Researcher: A tryptophan sits in a loop at this site, near a cluster of arginines and histidines. The target is a histidine phosphatase family protein from Flavobacteriaceae, possibly just one domain of it, and the design is an 89-residue minibinder.

Target sequence: MRKLILVRHAKSSWLTSHEDKDRPLASRGIKDVNLVSSKAKEILPKKILIWSSTAKRAMDTGSIFTQNIGIPVENIIFRDDLYTFDAKQLEKIIKSCDNKNENLILFGHNEAITHFVNKFGDVSIDNVPTSGLVSIIFDTDTWENINKGKIEKFIFPRDLKS

Starting binder: NEDDLSEEEYNLLDRFFMEVSQPKFRNIFTSEEIRAIERIFYLIAVGRYEEARRLYRRLYRRIAGSPEKQRLFREKVSEFRRLLREIRQ

Folding the sequences together gives this model.
């Protein structure tokens, strides 16, 4: 059994002097990731591999998230190849995960995340929002052989606001 | 301003900023040129069309020595405008 948790980075600012990779989080995005990470504690396994895109917005989302769930930020492995909107590239990266890791969480980008969820999940969704979390369980012994999985949970900021 | 963008508009801008930062564009355009392209997308998205047009013309002239740069730049901005228009209809 393999558990995959996909997190789209939090909402970020559009500053004219920054390249895309360096765009910082917006304050609304920080609020949203705090809400989502708090709820996510309910489904987090004790042992989990943590990957993040090297985009600042993904790194900062991951840092806030992991701090909120009590995992050292030093456990985050930053990967340049996760800086992608391409679902086929995201799929290839996930399938390359070392099989000793039964649980994987990653902080990445749309449209790759939304497309992956629709291809490999058992529930269709129009869009994974910023700070949105999707947990998928695969009945397989290897990441290379993941197929249709079961959506365990969607955790979206809009569903957590009163 | 950026707070007025719908989720679909935000997603489109996010996608296009990221796309022009990929190797296909980074192997062709300088970092300064990429920032100008991103600025053009942003200005269009927030309705600052005259500023976007001015920056577009400036960049188009600067890259006039490269038909490949001009074609890719023109096509990408045209694609962004089209998709944004579809969202807003």
């Amino acid at each position: 059994m393999r558990k995959l948790i996909l997190v789209r980075h939090a909402k970020s600012s559009w500053l004219t002097s920054h390249e895309d990779k360096d765009r910082p989080l917006a304050s609304r995005g920080i609020k949203d990731v705090n809400l989502v990470s708090s709820k996510a504690k309910e489904i987090l396994p004790k042992k989990i591999l943590i990957w993040s895109s090297t985009a600042k917005r993904a790194m900062d989302t991951g840092s806030i998230f992991t701090q909120n769930i009590g995992i050292p930020v030093e456990n985050i492995i930053f990967r340049d190849d996760l800086y992608t909107f391409d679902a086929k590239q995201l799929e290839k990266i996930i399938k390359s995960c070392d099989n000793k890791n039964e649980n994987l969480i990653l902080f990445g980008h749309n449209e790759a995340i939304t497309h992956f969820v629709n291809k490999f999940g058992d529930v269709s969704i129009d869009n994974v929002p910023t700070s949105g979390l999707v947990s998928i369980i695969f009945d397989t012994d290897t990441w290379e052989n993941i197929n249709k999985g079961k959506i365990e949970k969607f955790i979206f900021p809009r569903d957590l606001k009163s | 301003n950026e707070d007025d963008l719908s989720e679909e508009e935000y997603n489109l801008l996010d996608r296009f900023f990221m796309e022009v930062s990929q190797p296909k564009f980074r192997n062709i355009f300088t970092s300064e040129e990429i920032r100008a392209i991103e600025r053009i997308f942003y200005l269009i998205a927030v309705g600052r069309y005259e500023e976007a047009r001015r920056l577009y013309r400036r960049l188009y002239r600067r890259i006039a020595g490269s038909p490949e740069k001009q074609r890719l730049f023109r096509e990408k901005v045209s694609e962004f405008r089209r998709l944004l228009r579809e969202i807003r209809q």

Modeller: That tryptophan is the target's W14, and the binder lays its first and third helices against the site. Every structure and outcome here is computed, and none is measured.

Researcher: With the starting design as the baseline, what does E2Q do? Binder E2 rests on target W14 and hydrogen bonds to its backbone.

Modeller: Predicted binding is essentially unchanged, so the baseline stays. Glutamine keeps both interactions, suggesting that the charge is dispensable.

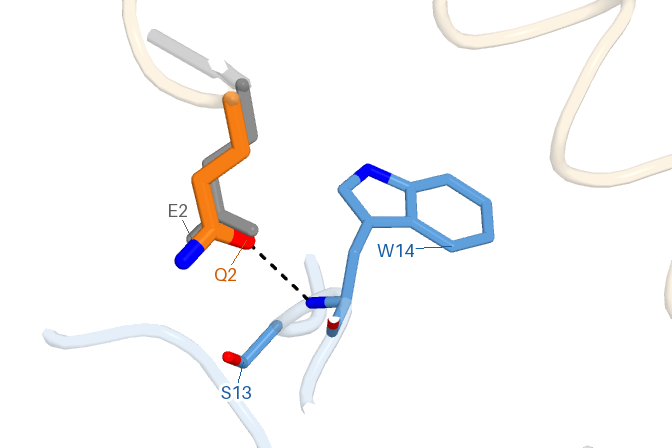
E2Q beside target S13 and W14, with the old side chain gray, the new one orange and target residues blue. Each close-up shows one of several predicted models, with close polar atoms joined by dashes; the text follows the consensus of the predictions, so the two can differ.

Researcher: And E7N/E19S? Binder E7 hydrogen bonds to target N127 and pairs with R158, while binder E19 lies against target F85.

Modeller: This variant is expected to be a weaker binder. Serine still meets F85, but the shorter, neutral asparagine holds no lasting contact. That loss may contribute, though the swaps can't be separated.

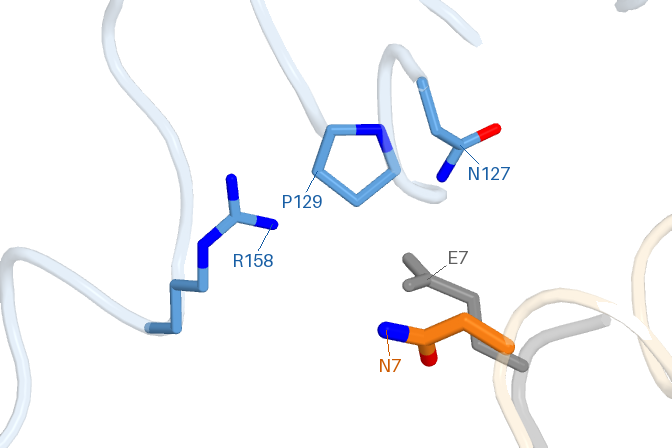
E7N with target N127, P129 and R158.

Researcher: What about D14E/F17Y? Binder D14 forms salt bridges with target R8, R23 and R57 and hydrogen bonds to H9. Binder F17 sits against target W14, D20 and R23.

Modeller: It is predicted to bind more weakly. Tyrosine keeps the same neighbours, but glutamate loses R23, and binder R15 loses its salt bridge to target E111. The arginine cluster may suit the shorter acid, although the added hydroxyl could also matter.

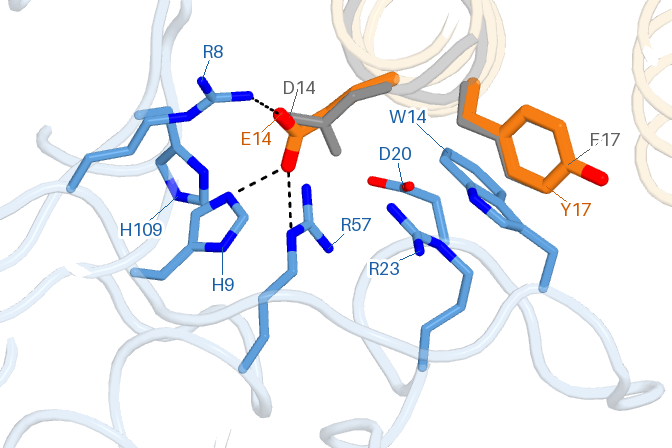
D14E and F17Y among target R8, H9, W14, R23 and R57.

Researcher: How does E2R/Y10L/L13Y fare? All these binder positions touch target W14, and Y10 also lies against K11 and T130 and hydrogen bonds to S12.

Modeller: It is far inferior by the score, and the model cannot place it reliably. Reshaping so much of the surface around W14 may spoil the fit.

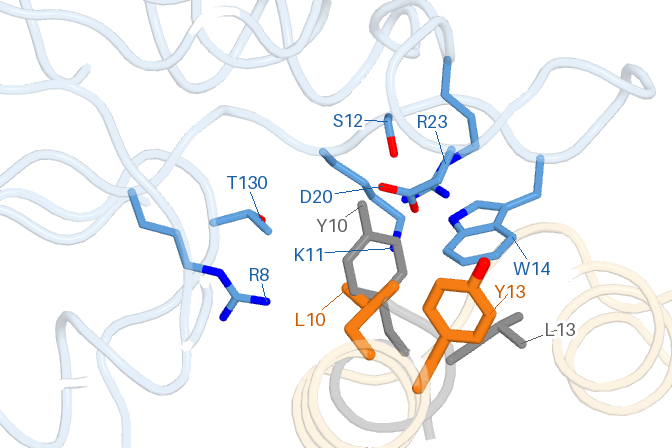
Y10L and L13Y near target K11, S12, W14 and T130.

Researcher: And R39W? Binder R39, in the third helix, has no persistent contact with the target.

Modeller: The swap is predicted to destabilize the complex. The binder docks differently, with the tryptophan against target I64 and hydrogen bonded to Q67. A large exposed ring may favor a competing, poorer arrangement.

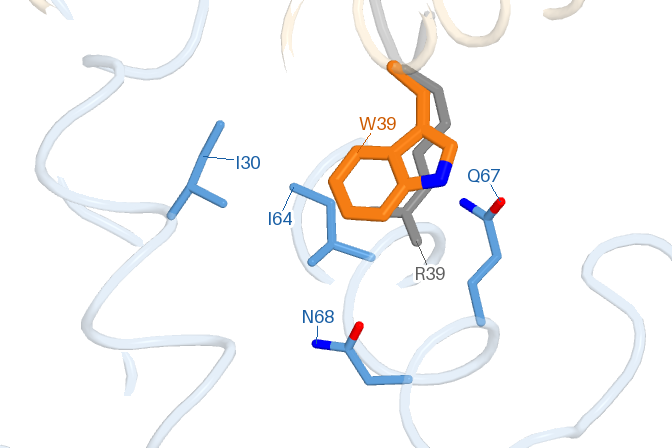
R39W near target I64 and Q67, with the old binder laid onto the new pose.

Researcher: What happens with Y10D/Q22K/A45S? Besides Y10's contacts around target S12, binder Q22 grazes target Y83 and F85, and A45 touches nothing consistently.

Modeller: A weaker binder is expected. Aspartate pairs with target K11 and hydrogen bonds to W14, lysine rests on F85, and serine stays clear. But the S12 and T130 contacts disappear, so the new salt bridge may be poor compensation for the ring.

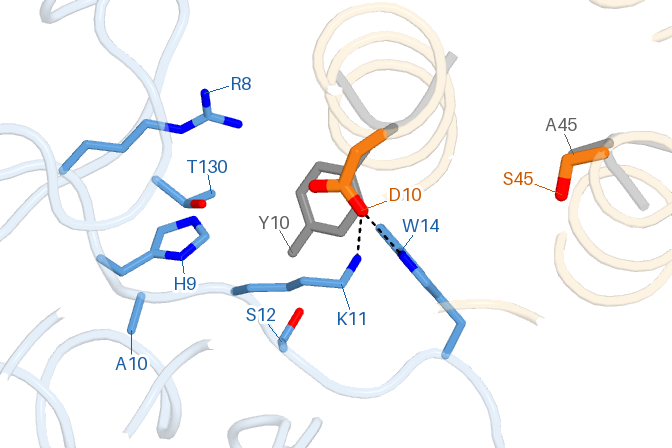
Y10D and A45S, with target K11, S12, W14 and T130.

Researcher: And L13D/F17Y/E19A? Binder L13 and F17 both lie on target W14, and binder E19 on target F85.

Modeller: This variant is predicted to bind much more weakly, with no dependable docking. Putting an acid where leucine covered the tryptophan is a plausible cause, but it isn't isolated.

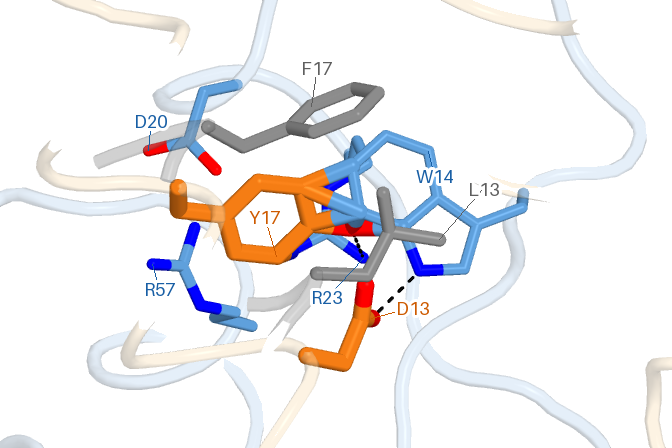
F17Y and L13D near target W14, D20, R23 and R57.

Researcher: What does N11K do? Binder N11 hydrogen bonds to target R8 and N127.

Modeller: That swap alone is predicted to destabilize the complex severely, leaving its geometry uncertain. Lysine is longer, cannot accept hydrogen bonds when charged, and would probably be repelled by R8.

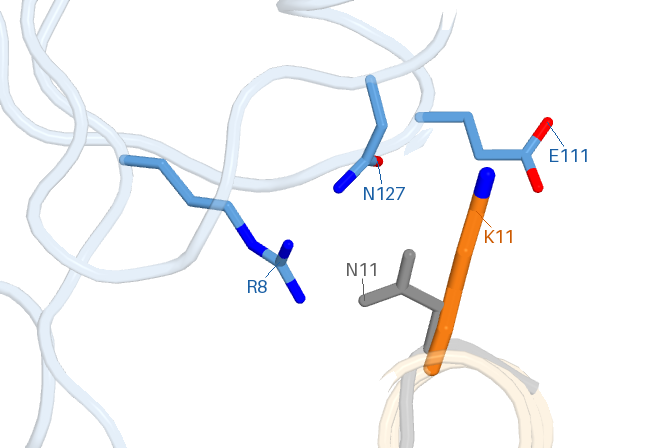
N11K with target R8, E111 and N127.

Researcher: How about E2A/D3L? Binder E2 contacts target W14, while D3 only brushes target R28.

Modeller: It is inferior by the score. Neither replacement keeps a contact, and the link from binder R15 to target E111 goes too. Since glutamine was tolerated at position 2, reach toward W14 may matter, though D3L could share the blame.

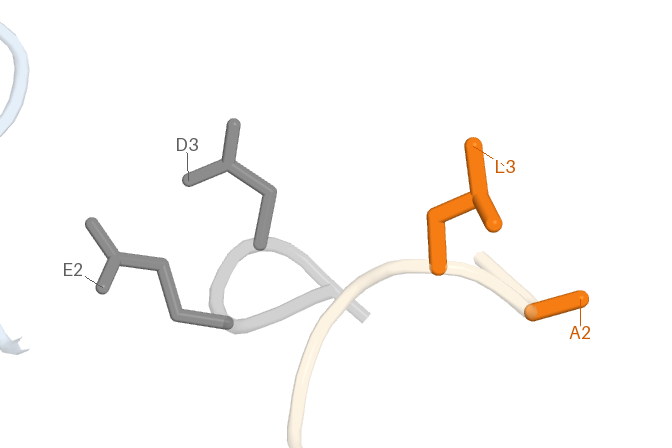
E2A and D3L, with the old binder laid onto the new pose and no target residue close enough to draw.

Researcher: And Y10I/S21W? Binder Y10 spans target K11, S12, W14 and T130, and S21 lies against target Y83.

Modeller: The pair is predicted to bind more weakly. Isoleucine only skims target R8 and W14, while the new tryptophan meets target E19 and D20 instead of Y83. Binder D14 also loses its bond to target H9. Isoleucine seems a poor substitute for tyrosine's reach and hydroxyl.

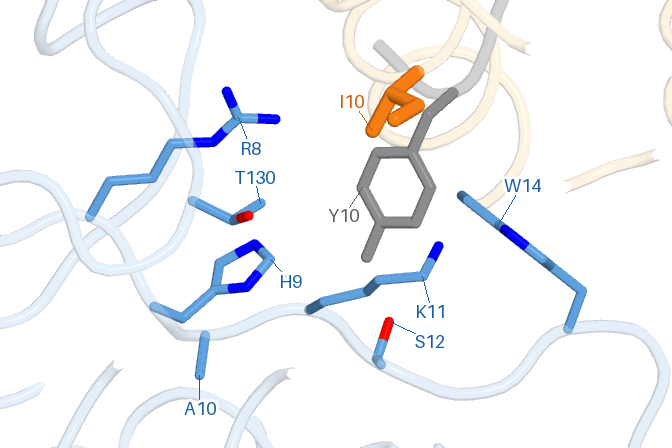
Y10I near target R8, K11, S12, W14 and T130.

Researcher: What about R35S? Binder R35 leans on the target's E19 and forms a salt bridge with it.

Modeller: The score is about level, and the baseline stands. Serine gives up those contacts, and hydrogen bonds from binder S31 to target E19 and binder D14 to target H9 also vanish. The salt bridge may be worth little because water competes for both charges.

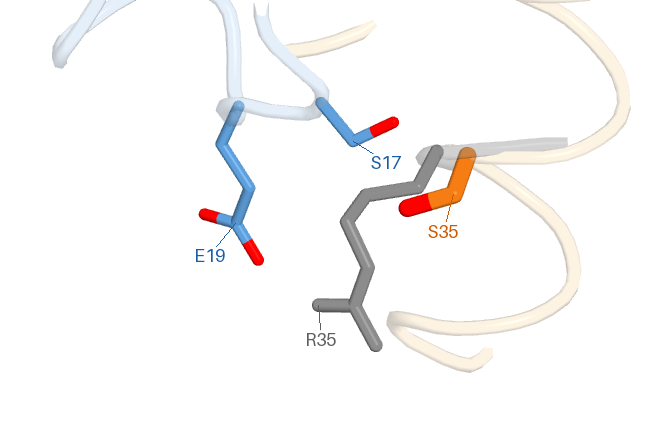
R35S with target S17 and E19.

Researcher: And Y10I/E38K? Alongside the tyrosine, this replaces binder E38, which touches target D20 and hydrogen bonds to its backbone.

Modeller: It is expected to be a much weaker binder. Isoleucine again makes only glancing contact, lysine bonds to the backbone of target H18, and binder E7 shifts from target N127 toward R8. Every variant lacking Y10 has fared worse, which implicates the tyrosine, though it never changes alone.

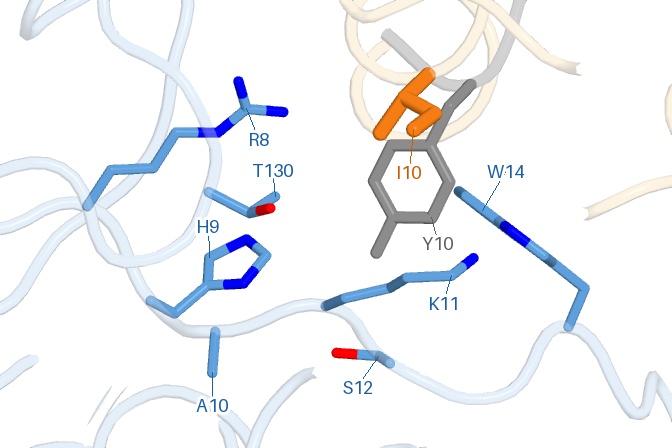
Y10I beside target R8, K11, S12, W14 and T130.

Researcher: What does D14W do, replacing the binder's aspartate among target R8, R23 and R57?

Modeller: It is predicted to destabilize the complex greatly, and no trustworthy arrangement emerges. A bulky neutral ring probably crowds the pocket and leaves the arginines without their counter-charge.

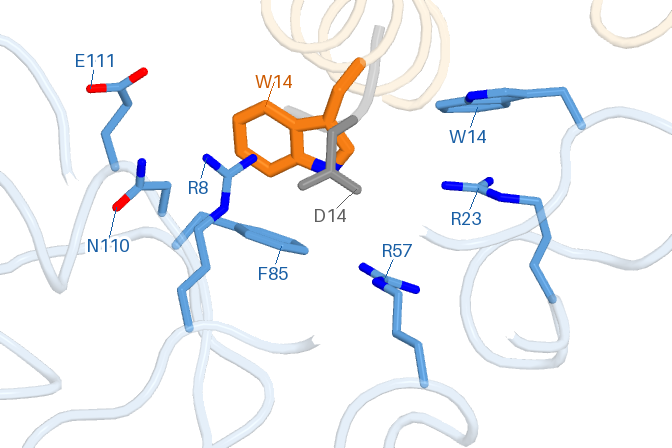
D14W among target R8, W14, R23 and R57.

Researcher: And D3E/R15I? Binder D3 grazes target R28, and R15 pairs with target E111.

Modeller: Predicted binding holds roughly steady, so neither swap is kept. Glutamate brushes target K11 and R28, and isoleucine rests against E111. That salt bridge looks replaceable, so its loss probably doesn't explain the earlier declines.

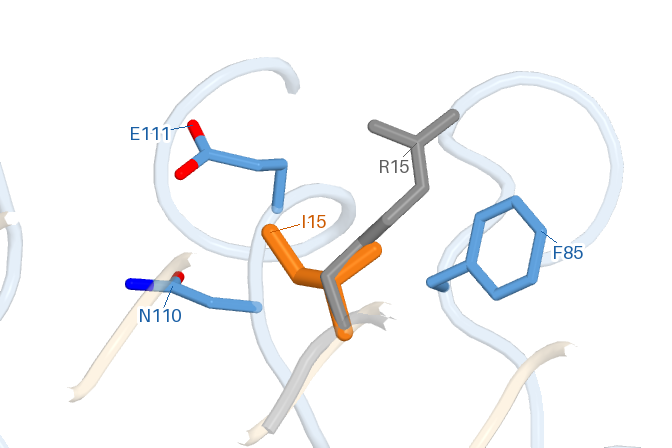
R15I with target F85, N110 and E111.

Researcher: How does E7L/D14K/S31G fare? Binder E7 engages target N127 and R158, D14 the arginine cluster, and S31 the target's E19.

Modeller: It is predicted to bind far more weakly, and its placement is unresolved. Lysine among arginines is the likeliest culprit, consistent with D14W, although the other swaps remove polar contacts too.

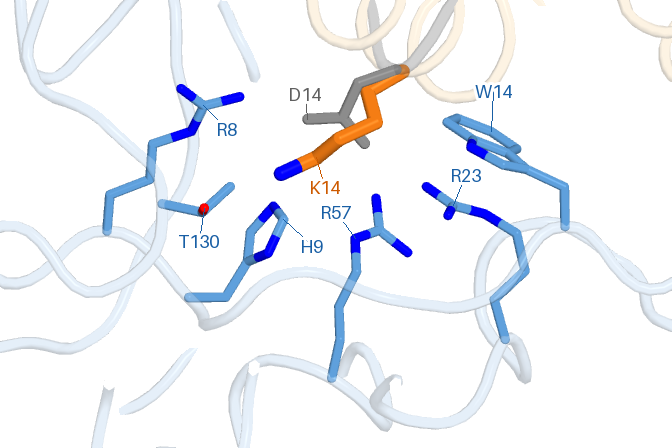
D14K near target R8, H9, R23 and R57, with the variant laid onto the earlier design's pose.

Researcher: What about Q22M/A64G? Both are in binder loops, where Q22 skims target Y83 and F85 and A64 has no regular partner.

Modeller: This variant is superior by the score and becomes the baseline. Methionine settles against Y83, while glycine stays out of contact. A flexible nonpolar chain plausibly suits that aromatic patch, but an indirect effect of the glycine remains possible.

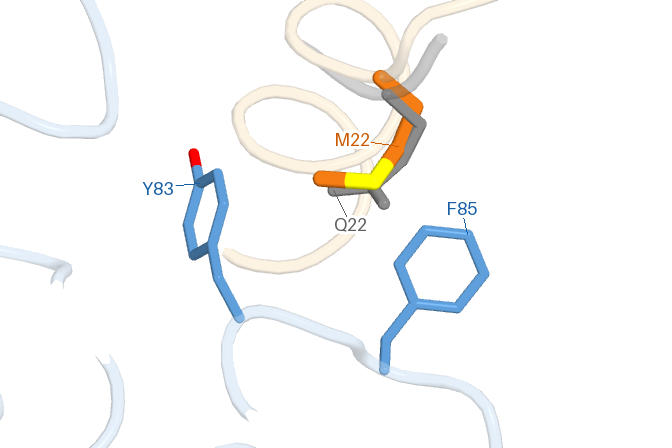
Q22M with target Y83 and F85.

Researcher: And E38M? In this baseline, binder E38 lies against target E19 and hydrogen bonds to the backbone of D20.

Modeller: The swap is predicted to stabilize the complex and is carried forward. Methionine rests on D20, and new contacts join binder F17 to target T16, R35 to target S17, and D3 to target K11. Removing an acid from beside target acids probably eases repulsion. Lysine also removed it, but came with Y10I.

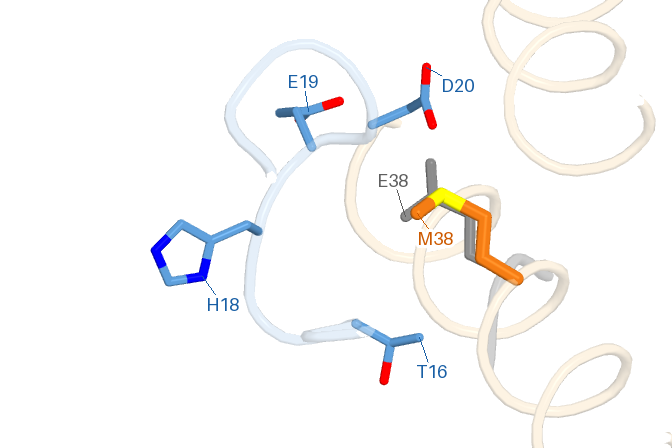
E38M with target T16, H18, E19 and D20.

Researcher: What does L5W/E7H/R39H do? Binder L5 now touches target W14, E7 engages target N127 and R158, and R39 lies against target T16 and hydrogen bonds to it.

Modeller: The variant is expected to be a stronger binder and becomes the baseline. The new tryptophan lies on W14, H7 bonds to target D126 and rests on N127, and H39 keeps the T16 contacts. Broader cover of W14 may help, but no swap can claim the gain alone. Position 7 evidently can do without its R158 salt bridge.

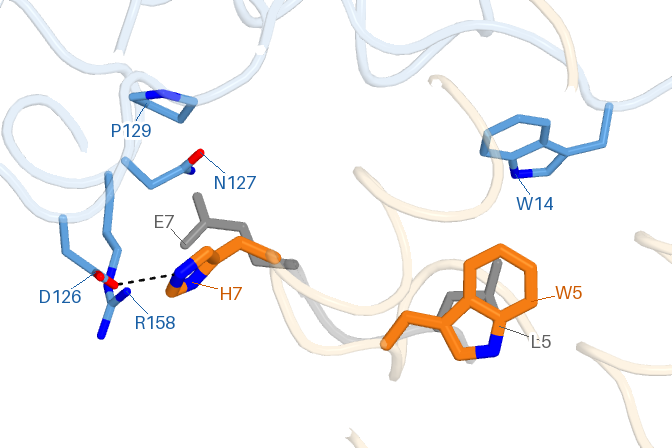
E7H and L5W near target W14, D126, N127 and R158.

Researcher: Which design is best overall?

Modeller: That one, carrying L5W/E7H/Q22M/E38M/R39H/A64G. It is predicted to bind much more tightly than the start, with a confidently modelled interface.

Final binder: NEDDWSHEEYNLLDRFFMEVSMPKFRNIFTSEEIRAIMHIFYLIAVGRYEEARRLYRRLYRRIGGSPEKQRLFREKVSEFRRLLREIRQ

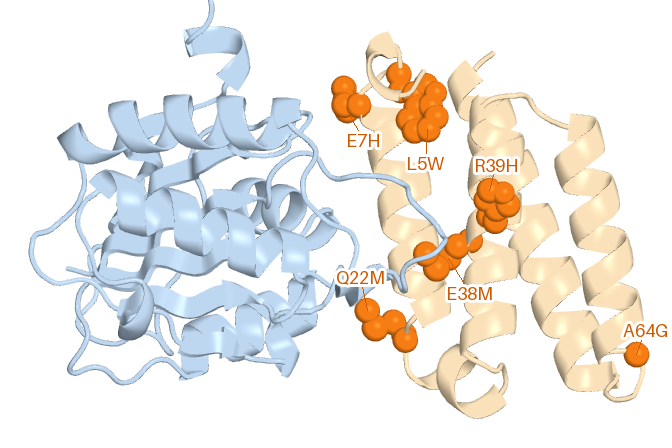
The final complex, with the target pale blue, the binder pale orange and side chains that differ from the start as orange spheres.

Researcher: So what does this target want from a binder?

Modeller: The predictions favor a polar centre surrounded by nonpolar contact. Binder D14 supplies a short acid to target R8, R23 and R57, and N11 a small neutral partner for R8 and N127. Binder W5, Y10, L13, F17 and Y42 surround target W14 with aromatic and aliphatic surface, with Y10 also bonding to S12.

Further out, they favor methionines at binder positions 18 and 22 against target Y83 and F85, and another at 38 beside target D20. Histidines at 7 and 39 fit as hydrogen-bond partners for target D126 and T16, while the starting salt bridges from 15 and 35 seem optional. The predictions argue against positive charge or bulk at 11 and 14, stripping the cover from target W14, an acid at 38, and tryptophan at 39.